# Mutating a nanobody against small ribosomal subunit protein uS15

Target, small ribosomal subunit protein uS15: MTVSKERKAELTAEFGATPQDTGNPRVQVAILTERIRELTEHMKSHQKDFHTRRGLLMLVGRRRRLLSYIKKNDILEYRELIAKLGIRDNIQ

Starting nanobody, numbered sequentially along the chain: QLQLVESGGGLVQAGGSLRLSCTASGSMSIAGWFRQGPGKEREFVAVISHDGGTAYYVDSVKGRFTISRDNAKNTLYLQMNSLKSEDTAVYYCAAKISPDTPKQYWGKGTRVTVSS

In silico complex, binder last:
Amino acid sequence: MTVSKERKAELTAEFGATPQDTGNPRVQVAILTERIRELTEHMKSHQKDFHTRRGLLMLVGRRRRLLSYIKKNDILEYRELIAKLGIRDNIQ
Amino acid sequence: QLQLVESGGGLVQAGGSLRLSCTASGSMSIAGWFRQGPGKEREFVAVISHDGGTAYYVDSVKGRFTISRDNAKNTLYLQMNSLKSEDTAVYYCAAKISPDTPKQYWGKGTRVTVSS
Repeated sequence: MTVSKERKAELTAEFGATPQDTGNPRVQVAILTERIRELTEHMKSHQKDFHTRRGLLMLVGRRRRLLSYIKKNDILEYRELIAKLGIRDNIQ
Repeated sequence: QLQLVESGGGLVQAGGSLRLSCTASGSMSIAGWFRQGPGKEREFVAVISHDGGTAYYVDSVKGRFTISRDNAKNTLYLQMNSLKSEDTAVYYCAAKISPDTPKQYWGKGTRVTVSS
């Protein structure tokens, strides 16, 4: 299941500066994390769905790049964000 | 524009306790503690939300360290219990003025040495 329009609006309000702040890297990380968790759960019962597995790996890579950007520019925000979302600290 | 001054560092035996303070020249939003041990890169210790309601810690200090704040005094605290030699470092306070900007301010640090 993809992240609904309503759920995206909730995440934008929680992580963005305004309700229209959909381009905010923090908001994008939150949305990606939800998608990654949904696809990870899907893969537990669909281990041979190679198209979805490739898509999952691409989302993980995209989230890592955004987190690297946030860490470089705002270390306090990075630390709070990864802890709030339950993301492992793998960014150098 | 935000000045941060740490205090409370010193020499303490393993198993002991210290309380660090960080006094800011004005209001802080998100704030936290970092440390740099000898020959190491600076590492995250703890971060606390603007209202003090939520705090997060690096795994190595969970259960031993407590971050807190007193917004009326513009002061951030780190209570360090059950200290280990690995906790030896210069401890730095960091804070933002606003959650909406990336600008972060840093103190000069306070030294903590834990002897075995």

All structures and outcomes here come from computation, not from measurements of binding.

## I30F/Y56L/P102Y

The first candidate changes binder I30, which rests against target L76 and E80; Y56, against E80, A83 and K84; and P102, against D74. Predicted affinity falls steeply, and the starting design remains the current lead. The complex cannot be modelled reliably, and no single mutation can be blamed.

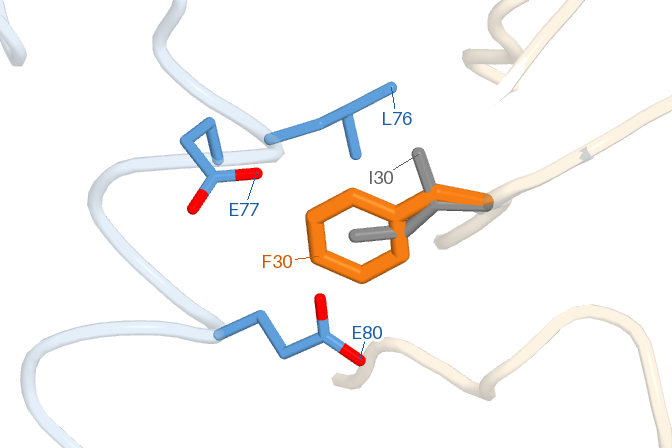
I30F is overlaid on the earlier pose, with the old side chain gray, the new one orange and target L76, E77 and E80 blue. Each close-up shows one of several predicted models, with close polar atoms joined by dashes; some don't hold up in repeat predictions, and the text doesn't count them.

## A31L/A95S/T101N

Binder A31 and A95 only graze target L76, as T101 does D74. With these mutations, predicted affinity falls. The replacements stay just as peripheral, but binder I30 loses its packing with target E80, and Q104 with L76. The mutations may therefore act indirectly, by displacing their neighbours.

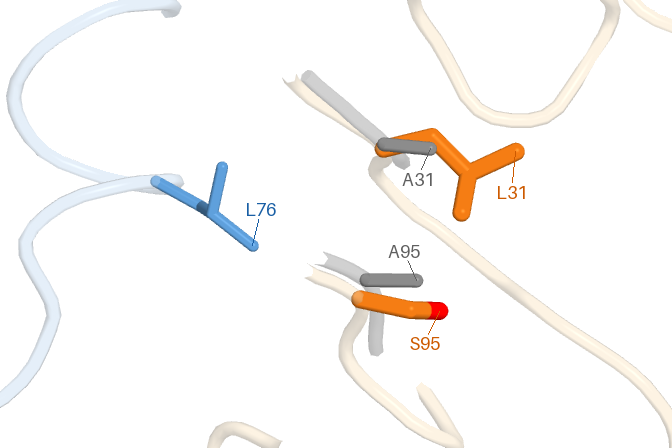
A31L and A95S are shown with target L76.

## Q104N

Binder Q104 lies against target D74, I75 and L76 and hydrogen-bonds to the backbone of I75 and L76. Asparagine offers the same amide on a shorter side chain. Predicted affinity rises, and this candidate becomes the current lead.

N104 gives up packing with I75 but keeps the backbone bonds and adds a hydrogen bond to D74. Binder K96 also gains a salt bridge to target E77. The shorter reach probably places the amide better among these polar groups.

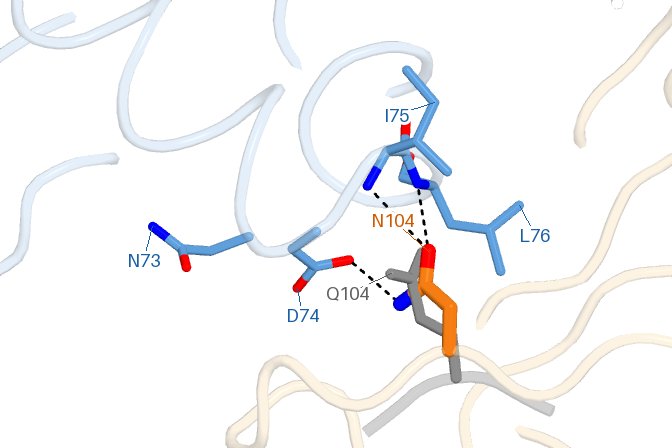
Q104N is shown with target N73, D74, I75 and L76.

## G32W

Binder G32, which has no side chain, is in marginal contact with target L76. Tryptophan here brings a large fall in predicted affinity. No dependable binding arrangement emerges, plausibly because the bulky ring has no room so near L76.

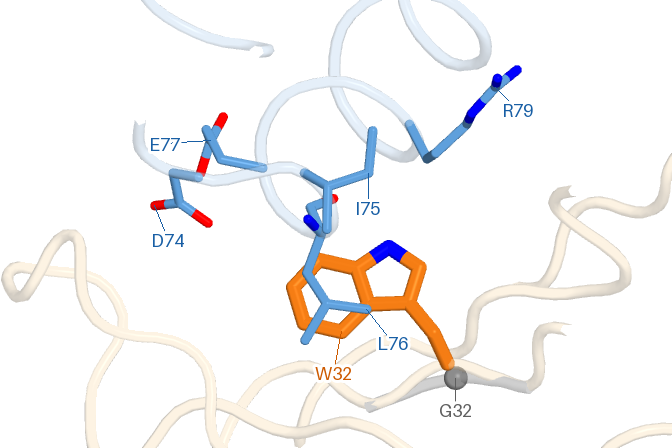
G32W is overlaid on the earlier pose beside target D74 through E77 and R79.

## K103E/N104Q

This candidate reverses the charge of binder K103, which has no lasting target contact, and restores glutamine in place of N104, the hydrogen-bond partner of target D74, I75 and L76. Predicted affinity falls. The backbone bonds survive, but the hydrogen bond to D74 disappears, along with binder K96's salt bridge to E77. Undoing Q104N is the likely cause, although K103E may contribute.

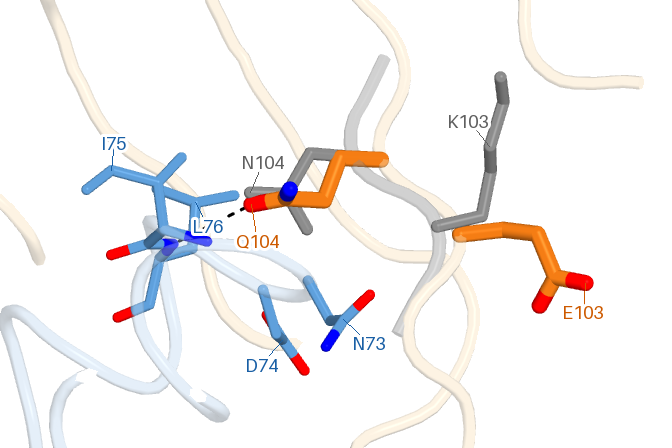
N104Q and K103E are shown with target N73 through L76.

## A94W/K96Y

Binder A94 and K96 both touch target L76, and K96 also forms salt bridges with D74 and E77. When both become aromatic, predicted affinity falls sharply. The binder has no reliable placement. Tyrosine cannot replace lysine's charge, and tryptophan may crowd L76, but their effects cannot be separated.

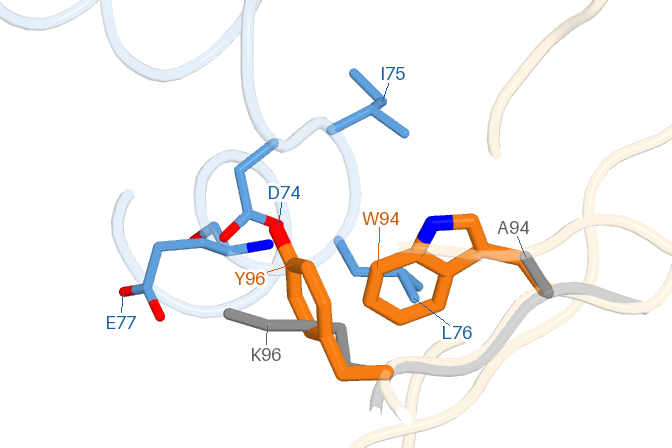
K96Y and A94W are overlaid on the earlier pose beside target D74 through E77.

## Y56R/D100P

In the current lead, binder Y56 lies against target A83 and K84, while D100 brushes target A17. Predicted affinity rises, so both mutations are carried forward with Q104N.

R56 contacts target I82 and A83 and hydrogen-bonds to the backbone of I82 and I87, whereas P100 has no stable partner. Elsewhere, binder I30, S49 and T54 gain packing with E77, E80 and A83, respectively, while K96 loses its bridge to E77 and P102 loosens from D74. Arginine's long reach and hydrogen-bond donors plausibly suit the backbone carbonyls at a helix end, though proline could also help by stiffening its loop.

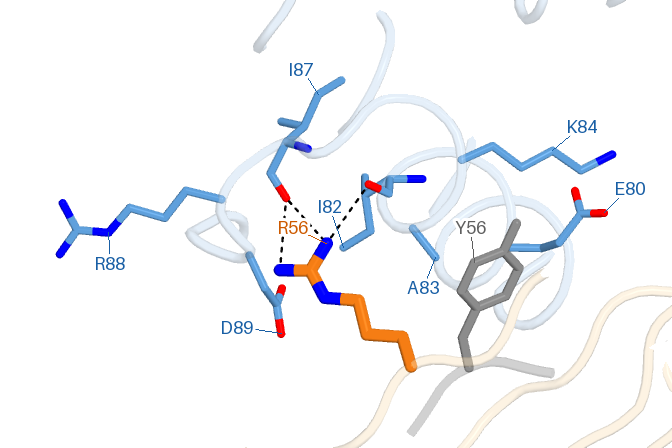
Y56R is shown with target residues including I82, A83, K84 and I87.

## H50R/I97V

Neither binder H50 nor I97 consistently contacts the target. Mutating the pair makes predicted affinity fall. R50 only skims target E80 and V97 stays out of contact, so the contacts do not explain the loss.

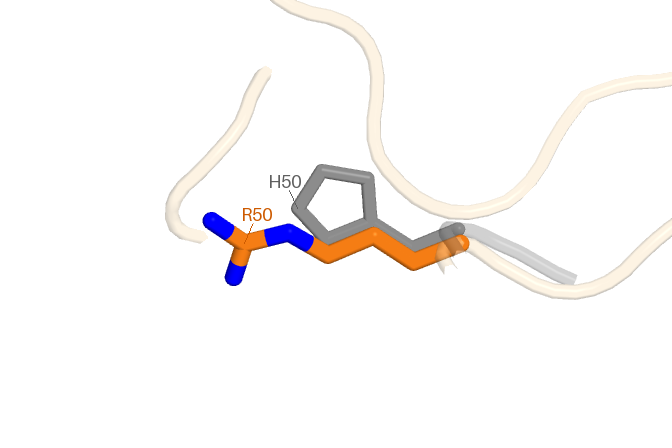
H50R is shown with no target residue near enough to draw.

## N104Y

Binder N104 touches target L76 and hydrogen-bonds to D74 and the backbone of I75 and L76. With tyrosine in its place, predicted affinity falls far below that of the current lead. No trustworthy complex results. The ring is probably too large for the site and unable to reproduce the amide's bonds.

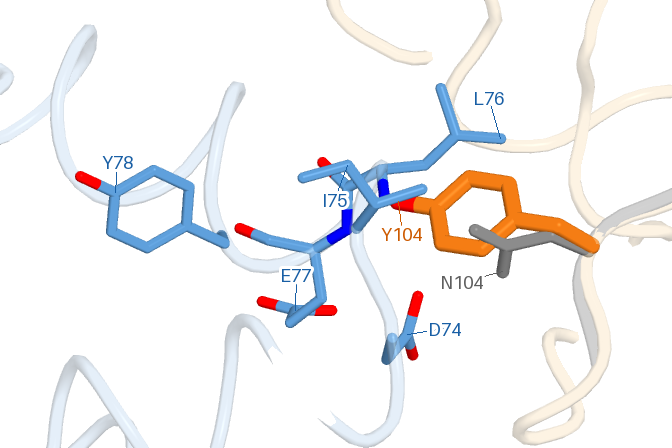
N104Y is overlaid on the earlier pose beside target D74 through Y78.

## H50R/I97V/P99R

Binder H50, I97 and P99 all lack persistent target contacts. Predicted affinity holds about level, and the current lead stays. R50 again skims target E80, and V97 remains unengaged. R99 touches target R26 but brings its positive charge near both R26 and K84, while binder P102 regains packing with D74. P99R appears to offset the loss from H50R/I97V, perhaps through this added packing.

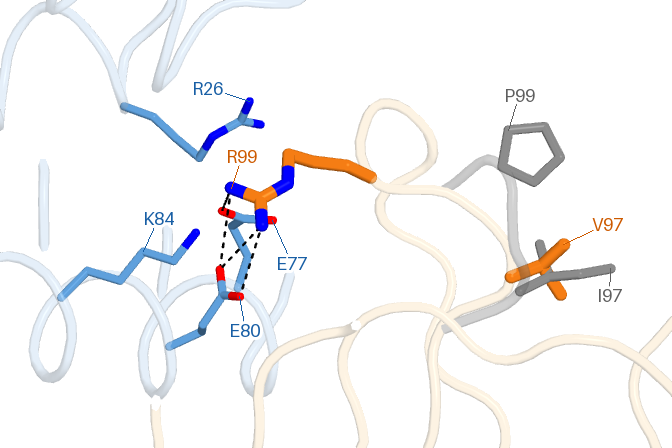
P99R and I97V are shown with target R26, E77, E80 and K84, with the old binder overlaid on the new pose.

## T101Y

Binder T101 makes only glancing contact with target D74. On mutation to tyrosine, predicted affinity falls steeply. Y101 finds no regular partner, and although binder K96 gains packing with E77, N104 loses its bonds to the backbone of I75 and L76. The mutation likely disturbs the loop that positions N104, showing how a peripheral residue can matter.

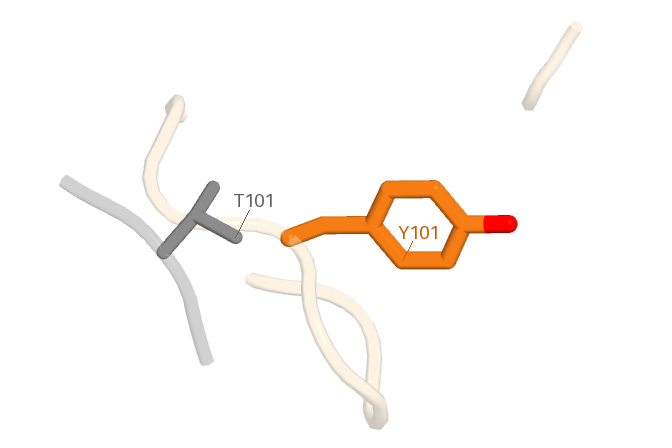
T101Y is shown with no target residue close enough to include.

## A31F/N104Y

Binder A31 grazes target L76, and N104 hydrogen-bonds to D74, I75 and L76. This candidate shows a large fall in predicted affinity and cannot be placed with confidence. N104Y alone does the same, so little can be learned about A31F.

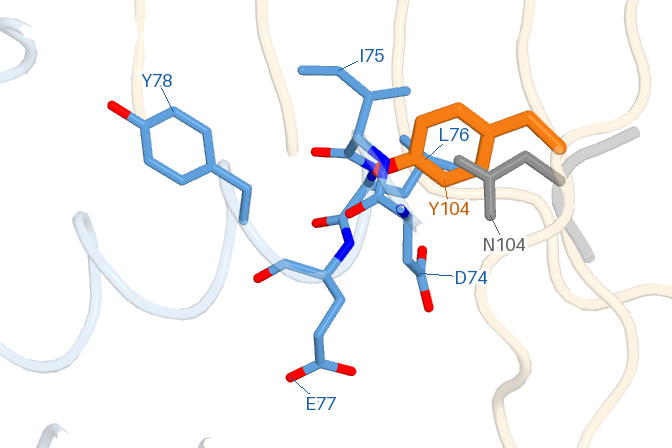
This candidate's N104Y is overlaid on the earlier pose beside target D74 through Y78.

## T54K/A95T

Binder T54 rests against target A83 and K84, while A95 lightly touches L76. Predicted affinity falls sharply, and the binding geometry is uncertain. Lysine might repel target K84, or the branched threonine might disturb the nanobody near L76.

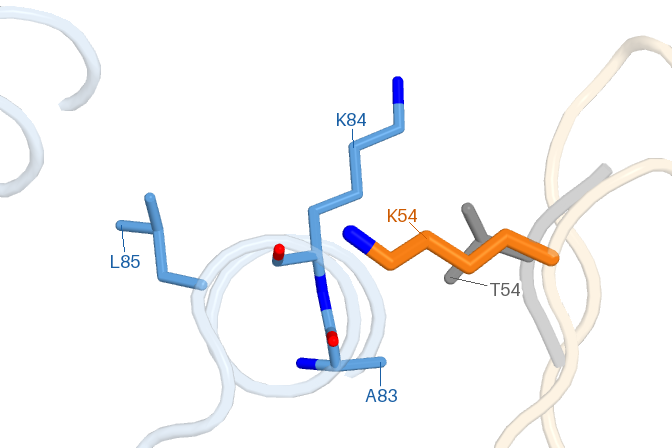
T54K is overlaid on the earlier pose beside target A83, K84 and L85.

## M28I/I97V

These conservative mutations replace binder M28 and I97, neither in sustained contact with the target. Predicted affinity is essentially unchanged, and the current lead is kept. The new residues also stay off the interface, which probably accounts for the result.

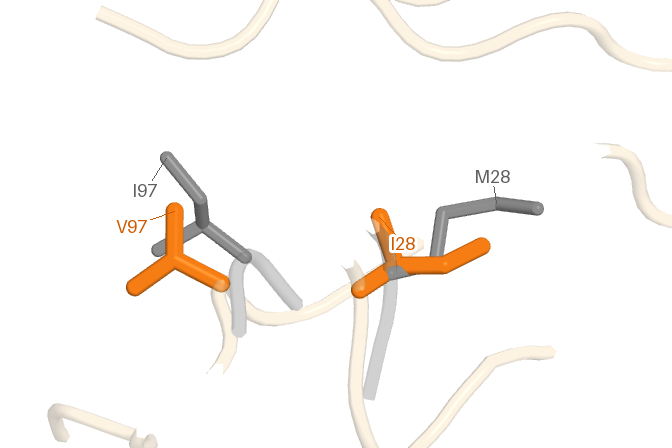
M28I and I97V are shown with no target residue in drawing range.

## I30N/A31W/V47K

Binder I30 contacts target L76, E77 and E80, A31 brushes L76, and V47 lies against R79 and E80. Together, the mutations cause a steep fall in predicted affinity. There is no reliable structure to inspect, but lost nonpolar contact at 30, crowding at 31 and repulsion between K47 and target R79 are all possible.

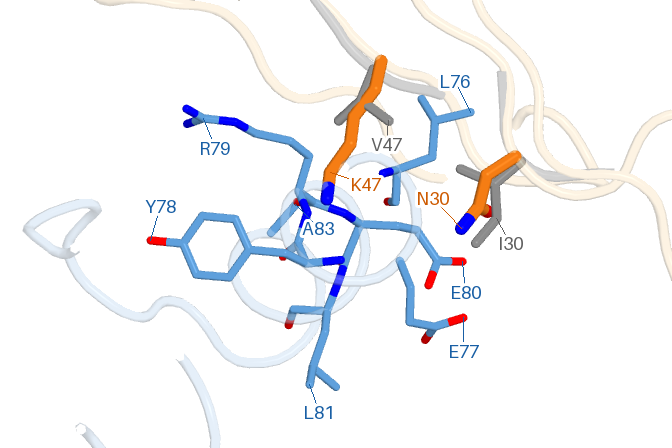
V47K and I30N are overlaid on the earlier pose beside target residues including L76, R79 and E80.

## I30T/T54D/P102V

Binder I30 sits against target L76, E77 and E80, and T54 against A83 and K84, while P102 just reaches N73 and D74. Predicted affinity falls a long way.

The binder shifts on the target. T30 hydrogen-bonds to E80, D54 forms a salt bridge with R79, and V102 meets R26. Meanwhile, binder F34, F44 and V47 lose packing with L76, R79 and E80, respectively, and binder R56 approaches the like-charged R79. The new polar bonds apparently cannot repay the disrupted packing.

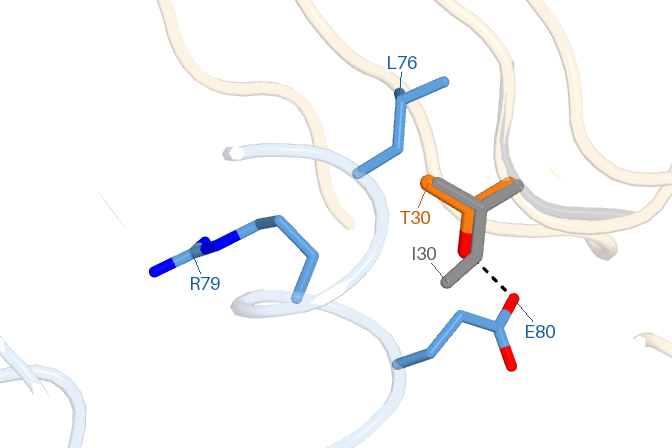
I30T is shown with target L76, R79 and E80, with the old binder overlaid on the new pose.

## M28I/H50R/P99R

None of binder M28, H50 and P99 holds a stable target contact in the current lead. Predicted affinity rises, and all three mutations are kept.

R50 now forms salt bridges with target E77 and E80, and its backbone hydrogen-bonds to E80. Binder D51 gains a salt bridge to K84 and K96 gains packing with E77, while V47 loses packing with E80. I28 and R99 make no lasting contacts. Pairing R50 with the glutamates plausibly outweighs its closeness to target R26. Yet R50 makes no such bridges in the candidates containing I97V, so the gain belongs to the combination.

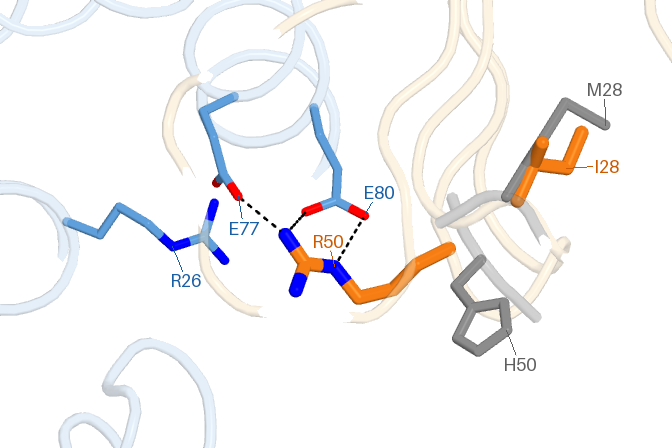
H50R and M28I are shown with target R26, E77 and E80.

## What the predictions favor

The best design, M28I/H50R/Y56R/P99R/D100P/Q104N, has far higher predicted affinity than the start: QLQLVESGGGLVQAGGSLRLSCTASGSISIAGWFRQGPGKEREFVAVISRDGGTARYVDSVKGRFTISRDNAKNTLYLQMNSLKSEDTAVYYCAAKISRPTPKNYWGKGTRVTVSS

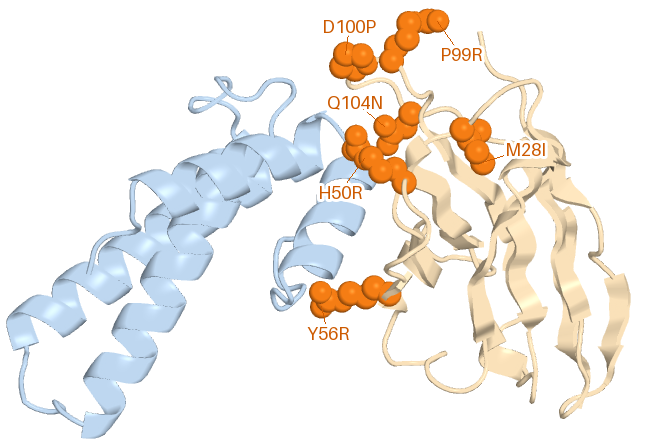
The final complex shows the target in pale blue and the binder in pale orange, with mutated side chains as orange spheres.

The predictions favor a nonpolar surface around target I75 and L76, supplied by binder I30, F34, A94 and W106, with F44 and V47 against target R79. They prefer a short amide at binder position 104, bonding to D74 and the backbone of I75 and L76.

Around this core, the favored design matches charges: binder K96 with target D74, R50 with E77 and E80, and D51 with K84. A long hydrogen-bond donor at 56 reaches the backbone of target I82 and I87, and a small, neutral threonine at 54 fits against A83 and K84. Support for the arginines at 50 and 56 comes only from combined mutations.

The predictions disfavor bulky aromatics at binder positions 32, 101 and 104, each costly alone. Combinations that enlarge A31, replace I30, put a charge at 54 or make A94 and K96 aromatic also fare poorly. New polar contacts are favored when they leave the nonpolar core and the backbone bonds made by N104 intact.